Reshaping a nanobody against a bacterial cold-shock domain

The target was a bacterial protein containing a cold-shock domain, a small beta-barrel fold known for binding single-stranded nucleic acids.

Target sequence: MNQGTIKRIFRDKGFGFIAADDGREVFFHRSELIGVEMEALSEGDSLTFEVIKGQKGPQAAKIKKT

Starting nanobody: QVQLQESGGGLVQAGGSLRLSCAASGRTSSIYTMGWFRQAPGKEREFVAAIEWSDGSTKYVDSVKGRFTISRDNSKNTVYLEMNSLKPEDTAVYYCGAATISQGDEDDEDLYLYWGQGTQVTVSS

Structure prediction before any mutation:
Amino acid sequence: MNQGTIKRIFRDKGFGFIAADDGREVFFHRSELIGVEMEALSEGDSLTFEVIKGQKGPQAAKIKKT
Amino acid sequence: QVQLQESGGGLVQAGGSLRLSCAASGRTSSIYTMGWFRQAPGKEREFVAAIEWSDGSTKYVDSVKGRFTISRDNSKNTVYLEMNSLKPEDTAVYYCGAATISQGDEDDEDLYLYWGQGTQVTVSS
Repeated sequence: MNQGTIKRIFRDKGFGFIAADDGREVFFHRSELIGVEMEALSEGDSLTFEVIKGQKGPQAAKIKKT
Repeated sequence: QVQLQESGGGLVQAGGSLRLSCAASGRTSSIYTMGWFRQAPGKEREFVAAIEWSDGSTKYVDSVKGRFTISRDNSKNTVYLEMNSLKPEDTAVYYCGAATISQGDEDDEDLYLYWGQGTQVTVSS
């Protein structure tokens, strides 16, 4: 279980970046949001998430607003 | 944190060549894409070229294809932009950007979290 805050959000493009508590900047896409719409999120909002590690870099999954 | 520093800009006559460098420091293991953008006075910043860190694949804006080459030196965390056959319309401040993801939208500046200060390229006729 990872925690962080939204660093950047591009609502019209459906993606953003999380400043994770462990110091990583993690990409997220709206398709991984659970229980919240992209339009209801703002920079600084707190999230919990999992990190999927792949060849394209770390991405957030199973993202919930706290 | 990642810091980026561009170098190699300058004044050159049309038809000439320049090589830009962008050195990355700090948490460089988080970099998955590096790219070059440019901004001419009174214009929005536009994509020039990008290179994916993992497989070395490249992307270019059509106006520079065949003239510009992006390359990298993994041992020094440095990316280069070799610019040949320069034209006055290439005049701009060139910015290096770095992204923590490679997802096929390397021409979208919103994917780049880190930016250098820019280096001026001026091409005289």

Numbering here runs sequentially along each chain, without an antibody scheme. The site was an aromatic face formed by the target's Phe10, Phe15, Phe17 and Phe27, bordered by Lys13, Glu25 and a stretch from Gln55 to Gln59. The nanobody approached mainly through its third binding loop, CDR3, and each candidate made swaps in the best design so far. All structures and outcomes were computed, with effects judged by comparing predicted interfaces rather than by experiment.

1. The first candidate was I101M/G104I/L111Y/Y114H, all in CDR3. Ile101 lay against the target's Phe27, Lys56, Gly57 and Gln59, Leu111 against Phe15 and Phe27, and Tyr114 hydrogen-bonded to Glu25; Gly104 had no steady partner. Given these swaps, the variant was expected to surpass the starting design in binding, and all were carried forward. The new residues kept the same partners, though binder Arg27 lost a hydrogen bond to target Gly23. Tyr111's ring may have suited the phenylalanines, but no swap was tested alone.

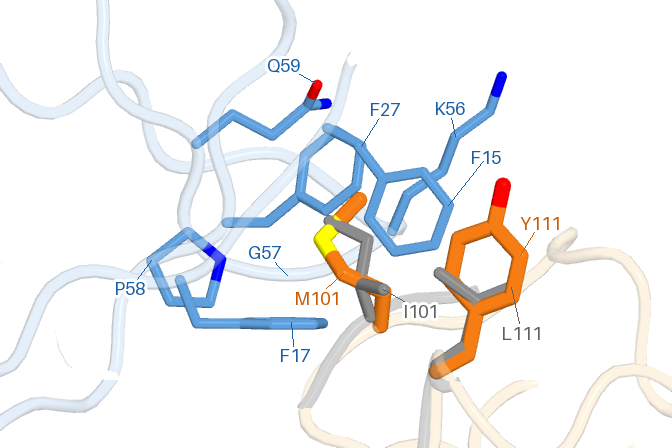
I101M and L111Y near target Phe15, Phe27 and Lys56, with old side chains gray, new ones orange and target residues blue. Only one of the repeated predictions is pictured each time, with dashes for its possible hydrogen bonds; the description keeps to bonds found in a majority of the models.

2. Next came S30D/M101F/Y111L/H114Y. Ser30 had no steady contact, Met101 and Tyr111 shared the target's Phe27, and His114 bonded to Glu25. The predicted affinity trailed far behind the best design so far. Phe101 added target Pro58 and Tyr114 kept the bond, but Leu111 left Phe15 and Phe27 and merely grazed Phe17. Uncovering those rings probably contributed.

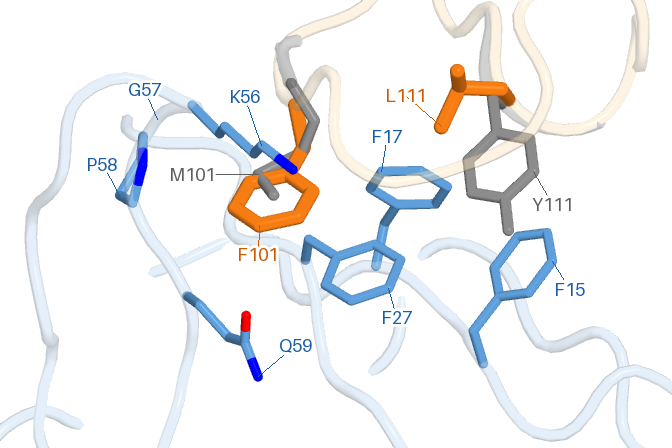
M101F and Y111L beside target Phe15, Phe17 and Phe27.

3. M101W/D110Y replaced the methionine on target Phe27 and an aspartate that rested on Phe10 and Phe15 while forming a salt bridge with Lys13. The binder bearing them was predicted to stick far worse, and had no reliable placement. Added bulk or the lost charge could have been responsible.

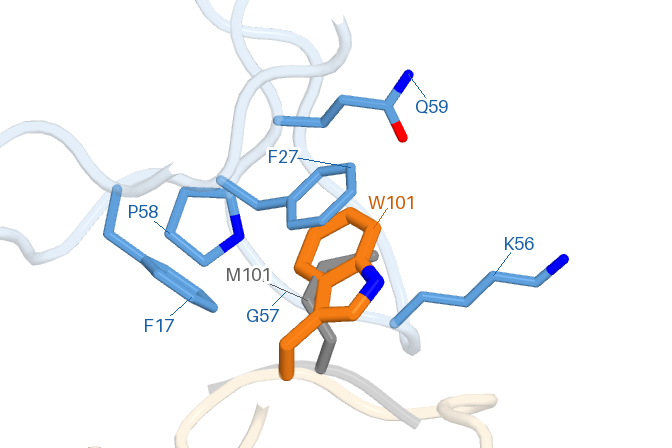
M101W near target Phe17, Phe27 and Lys56.

4. In Y32W/T100R/D110W/Y111K, Tyr32 had leaned on the target's Lys56, Gly57 and Pro58, Thr100 had skimmed the site, and Asp110 and Tyr111 had covered Phe15. Honestly, the mutant looked like a big step backward in the predictions. No trustworthy complex emerged, perhaps because it put positive charges by the aromatic face and removed Lys13's partner at 110.

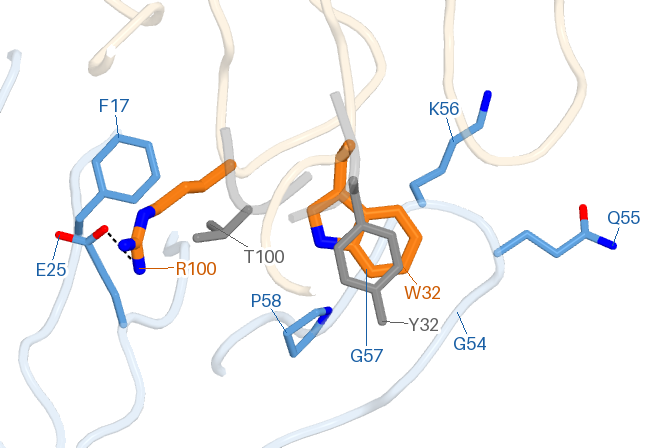
Y32W and T100R near target Glu25, Lys56 and Pro58.

5. S102R/D110N changed Ser102, whose backbone bonded to that of target Lys56, and Asp110, the partner of Lys13. Predicted binding deteriorated sharply, leaving the arrangement uncertain. Asparagine is nearly aspartate's shape without the charge, which hinted that charge mattered, although Arg102 might also have repelled Lys56.

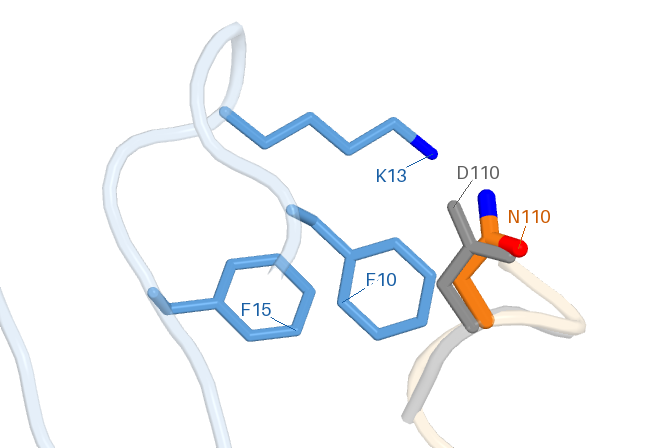
D110N laid onto the earlier design's pose, with target Phe10, Lys13 and Phe15.

6. W53L/D55G altered two CDR2 residues with no steady hold on the target. With these swaps, the variant was expected to outbind the best design so far, and it took over that role. Neither new residue made a steady contact either, so the contacts did not explain the gain.

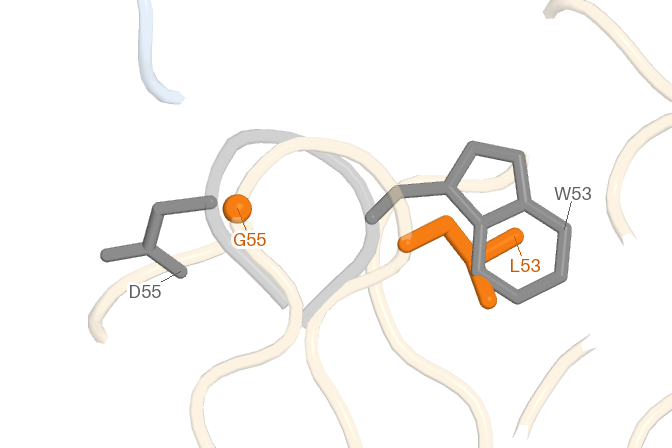
W53L and D55G, with no target residue close enough to draw.

7. Q103P/E106P/E109P put prolines into CDR3, where Gln103 touched target Lys56 and the glutamates had no regular partners. The computed affinity exceeded that of the best design so far, and the prolines stayed. None held the target itself. However, binder Thr100 gained a hydrogen bond to Glu25's backbone, Ser102 settled against Lys56, and Leu113 reached Arg8, while Met101 kept only Phe27. Proline restricts the backbone and may have steadied a favorable loop shape.

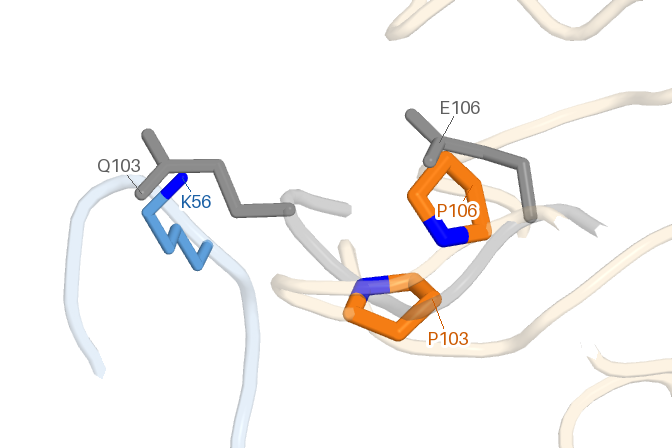
Q103P and E106P, shown with target Lys56.

8. E52D/M101L changed Glu52, by then only brushing target Gln55, and Met101 on Phe27. This binder was predicted to stick less well than the best design so far. Asp52 had no steady partner, while Leu101 touched both Phe17 and Phe27. The contacts offered no clear reason for the drop.

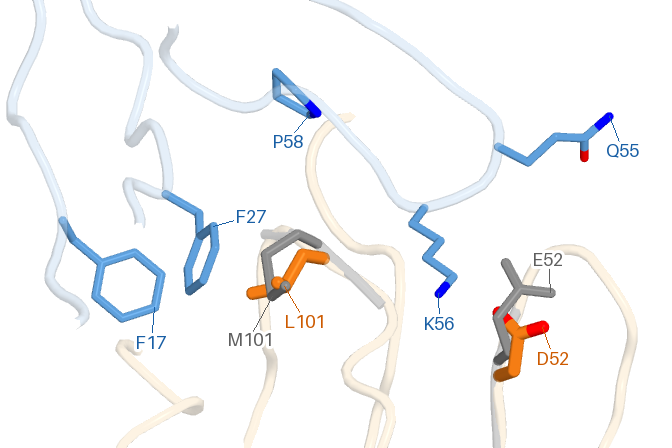
M101L and E52D near target Phe17, Phe27 and Gln55.

9. M101L/D108Q paired the same swap over target Phe27 with a change to Asp108, which formed a salt bridge with Lys13. The modelled mutant looked like a major setback. Leu101 sat as in candidate 8, and Gln108 managed only a hydrogen bond to Lys13. The steeper fall suggested that an uncharged partner was a poor substitute.

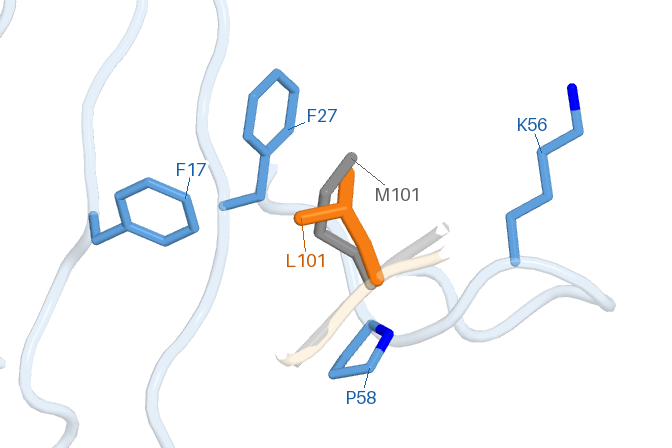
M101L beside target Phe17 and Phe27.

10. T100D/M101F/H114Y replaced Thr100 and His114, both bonded to target Glu25, along with Met101 on Phe27. Binding worsened greatly in the prediction. Phe101 added Phe17, but both bonds vanished, and binder Leu113 slipped off Arg8 and Glu25. Asp100 was plausibly repelled by Glu25's like charge.

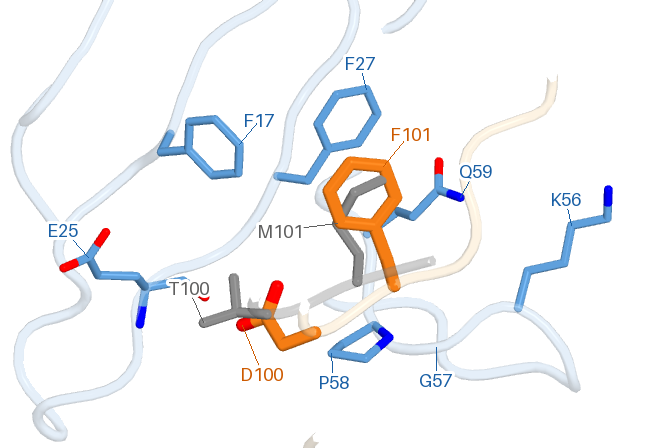
T100D and M101F near target Phe17, Glu25 and Phe27.

11. R27K/Y32R/E52P left CDR3 alone. Arg27 again bonded to target Gly23's backbone, Tyr32 lay along Lys56, Gly57 and Pro58, and Glu52 brushed Gln55. The variant was expected to fall far short of the best design so far. Lys27 hardly reached Gly23, Arg32 kept only Gly57, and Pro52 had no steady contact. CDR1 had probably been bracing the site's edges.

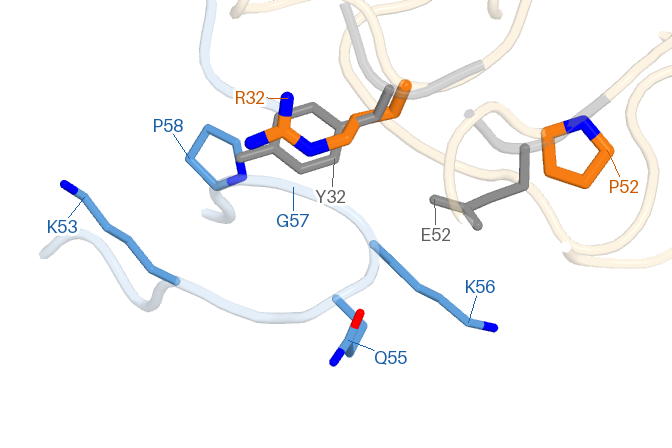
Y32R and E52P near target Gln55, Lys56, Gly57 and Pro58.

12. M101F/S102A changed the neighbors resting on target Phe27 and Lys56, respectively. The affinity they conferred was predicted to trail the best design so far. Ala102 preserved the packing and the backbone bond, which needs no particular side chain, and Phe101 added Lys56 and Gln59. The wider contact left the decline unexplained.

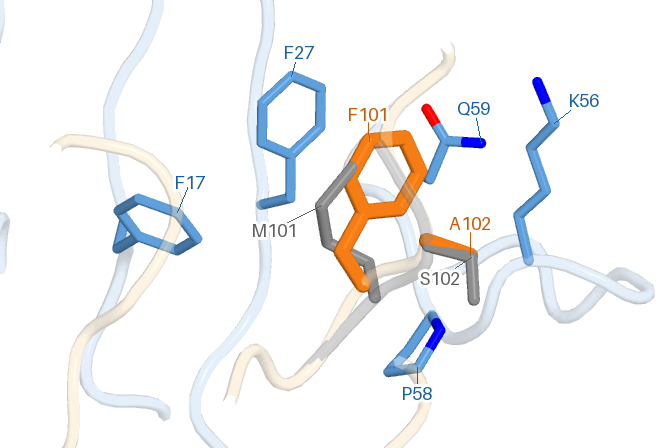
M101F and S102A near target Phe27, Lys56 and Gln59.

13. M101V/Y111L shrank both residues lying on target Phe27, of which Tyr111 also covered Phe15. The resulting binder was modelled as sticking worse than the best design so far. Val101 still met Phe27, but Leu111 kept only Phe15. Smaller side chains likely covered the aromatic face less well.

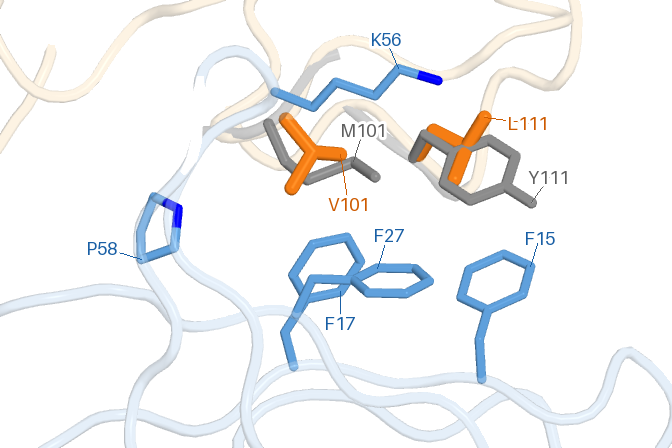
M101V and Y111L beside target Phe15 and Phe27.

14. D110F/L113V replaced Asp110, by target Phe10, Lys13 and Phe15, and Leu113, which spanned Arg8, Phe17 and Glu25. Frankly, this looked like a large step backward in predicted binding, with no dependable docking. Phenylalanine could not pair with Lys13's charge, and valine may have been too short.

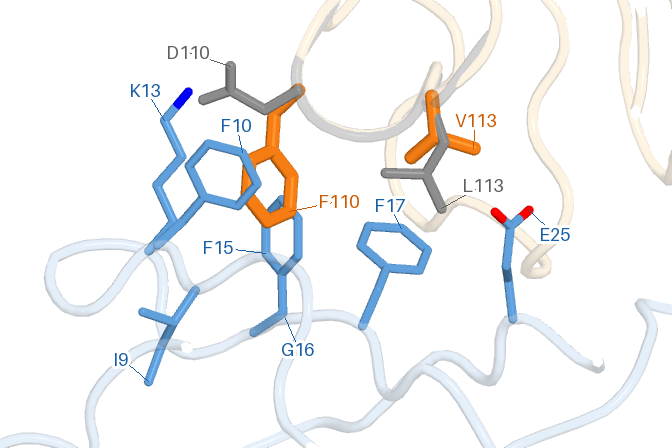
D110F and L113V laid onto the earlier design's pose, with target Phe10, Lys13, Phe15 and Phe17.

15. D108T/D110L/Y111H swapped both aspartates paired with target Lys13 and the tyrosine over Phe15 and Phe27. Computed binding deteriorated badly, and the binder could not be placed with confidence. Stripping Lys13 of its acidic partners was a likely cause.

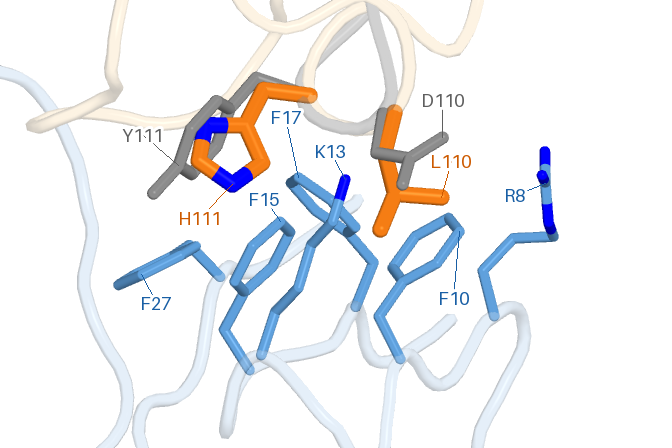
D110L and Y111H laid onto the earlier design's pose, with target Lys13, Phe15 and Phe27.

16. D108W/Y111M changed Asp108, on target Lys13, and Tyr111, on Phe15 and Phe27. Given this pair, the variant was expected to bind far less well than the best design so far. Met111 kept both rings and Trp108 moved onto Phe15, but the salt bridge from 108 and binder Thr100's bond to Glu25 disappeared. Hydrophobic contact apparently did not compensate.

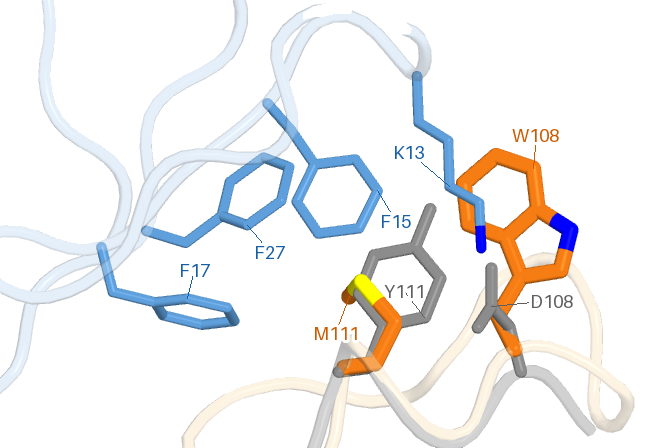
D108W and Y111M near target Lys13, Phe15 and Phe27.

17. D108E/Y111L/H114R revisited those positions and added His114, which bonded to target Glu25. The predicted affinity lagged far behind the best design so far. Glu108 retained the Lys13 salt bridge, Leu111 touched both phenylalanines, and Arg114 formed a salt bridge with Glu25 but came close to target Lys7. That repulsion, or losing the tyrosine ring, may have outweighed the new pairing.

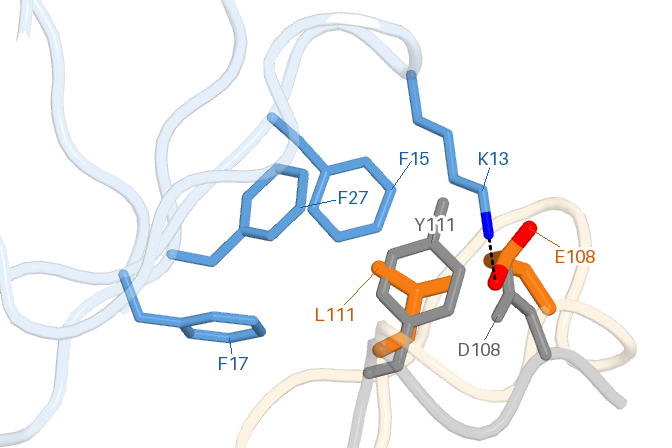
D108E and Y111L near target Lys13, Phe15 and Phe27.

18. T100E/Y111F changed the threonine bonded to target Glu25's backbone and the tyrosine on Phe15 and Phe27. The binder bearing them was predicted to stick far worse. Phe111 kept both partners, but Glu100 only skimmed Glu25 and Pro58, and the hydrogen bonds from binder Arg27 and His114 were lost. As in candidate 10, an acid beside Glu25 was the likelier culprit.

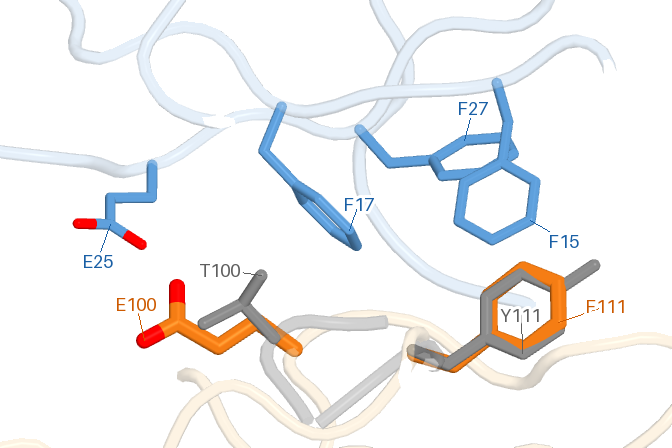
T100E and Y111F near target Phe15, Glu25 and Phe27.

The best design overall was candidate 7, carrying W53L/D55G/I101M/Q103P/G104I/E106P/E109P/L111Y/Y114H. It was predicted to bind far better than the start, with a confidently modelled interface.

Final sequence: QVQLQESGGGLVQAGGSLRLSCAASGRTSSIYTMGWFRQAPGKEREFVAAIELSGGSTKYVDSVKGRFTISRDNSKNTVYLEMNSLKPEDTAVYYCGAATMSPIDPDDPDYYLHWGQGTQVTVSS

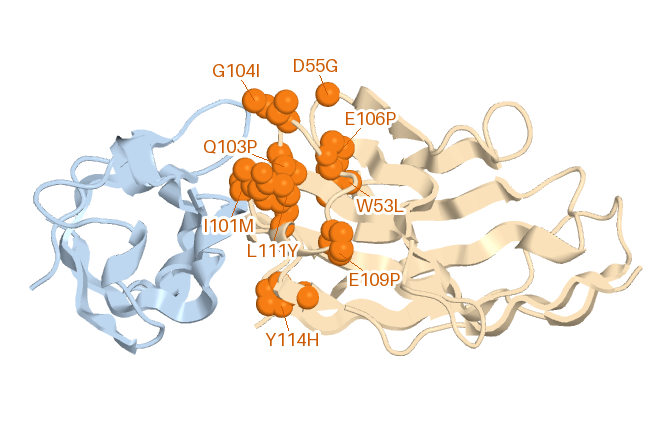
The final complex, with the target pale blue, the binder pale orange and side chains differing from the start as orange spheres.

Since swaps always came in groups, the lessons for single positions remain inferences. The predictions favor covering the target's aromatic face with a flexible methionine at binder position 101, a tyrosine at 111 and a leucine at 113. They favor aspartates at 108 and 110 for target Lys13; every candidate that replaced Asp110 lost a reliable placement. Target Glu25 suits a small, neutral hydrogen-bonding threonine at 100 and a histidine at 114. At the edges, they favor Arg27's reach to target Gly23, Tyr32's ring along Lys56 to Pro58, and the backbone bond from 102 to Lys56, with prolines in CDR3 at 103, 106 and 109, away from direct contact.

The predictions argue against uncharged residues at 108 or 110, acids at 100, bulky aromatics at 101, leucine at 111, and an arginine at 114 near target Lys7. Simply touching more of the target was no guarantee of better predicted binding.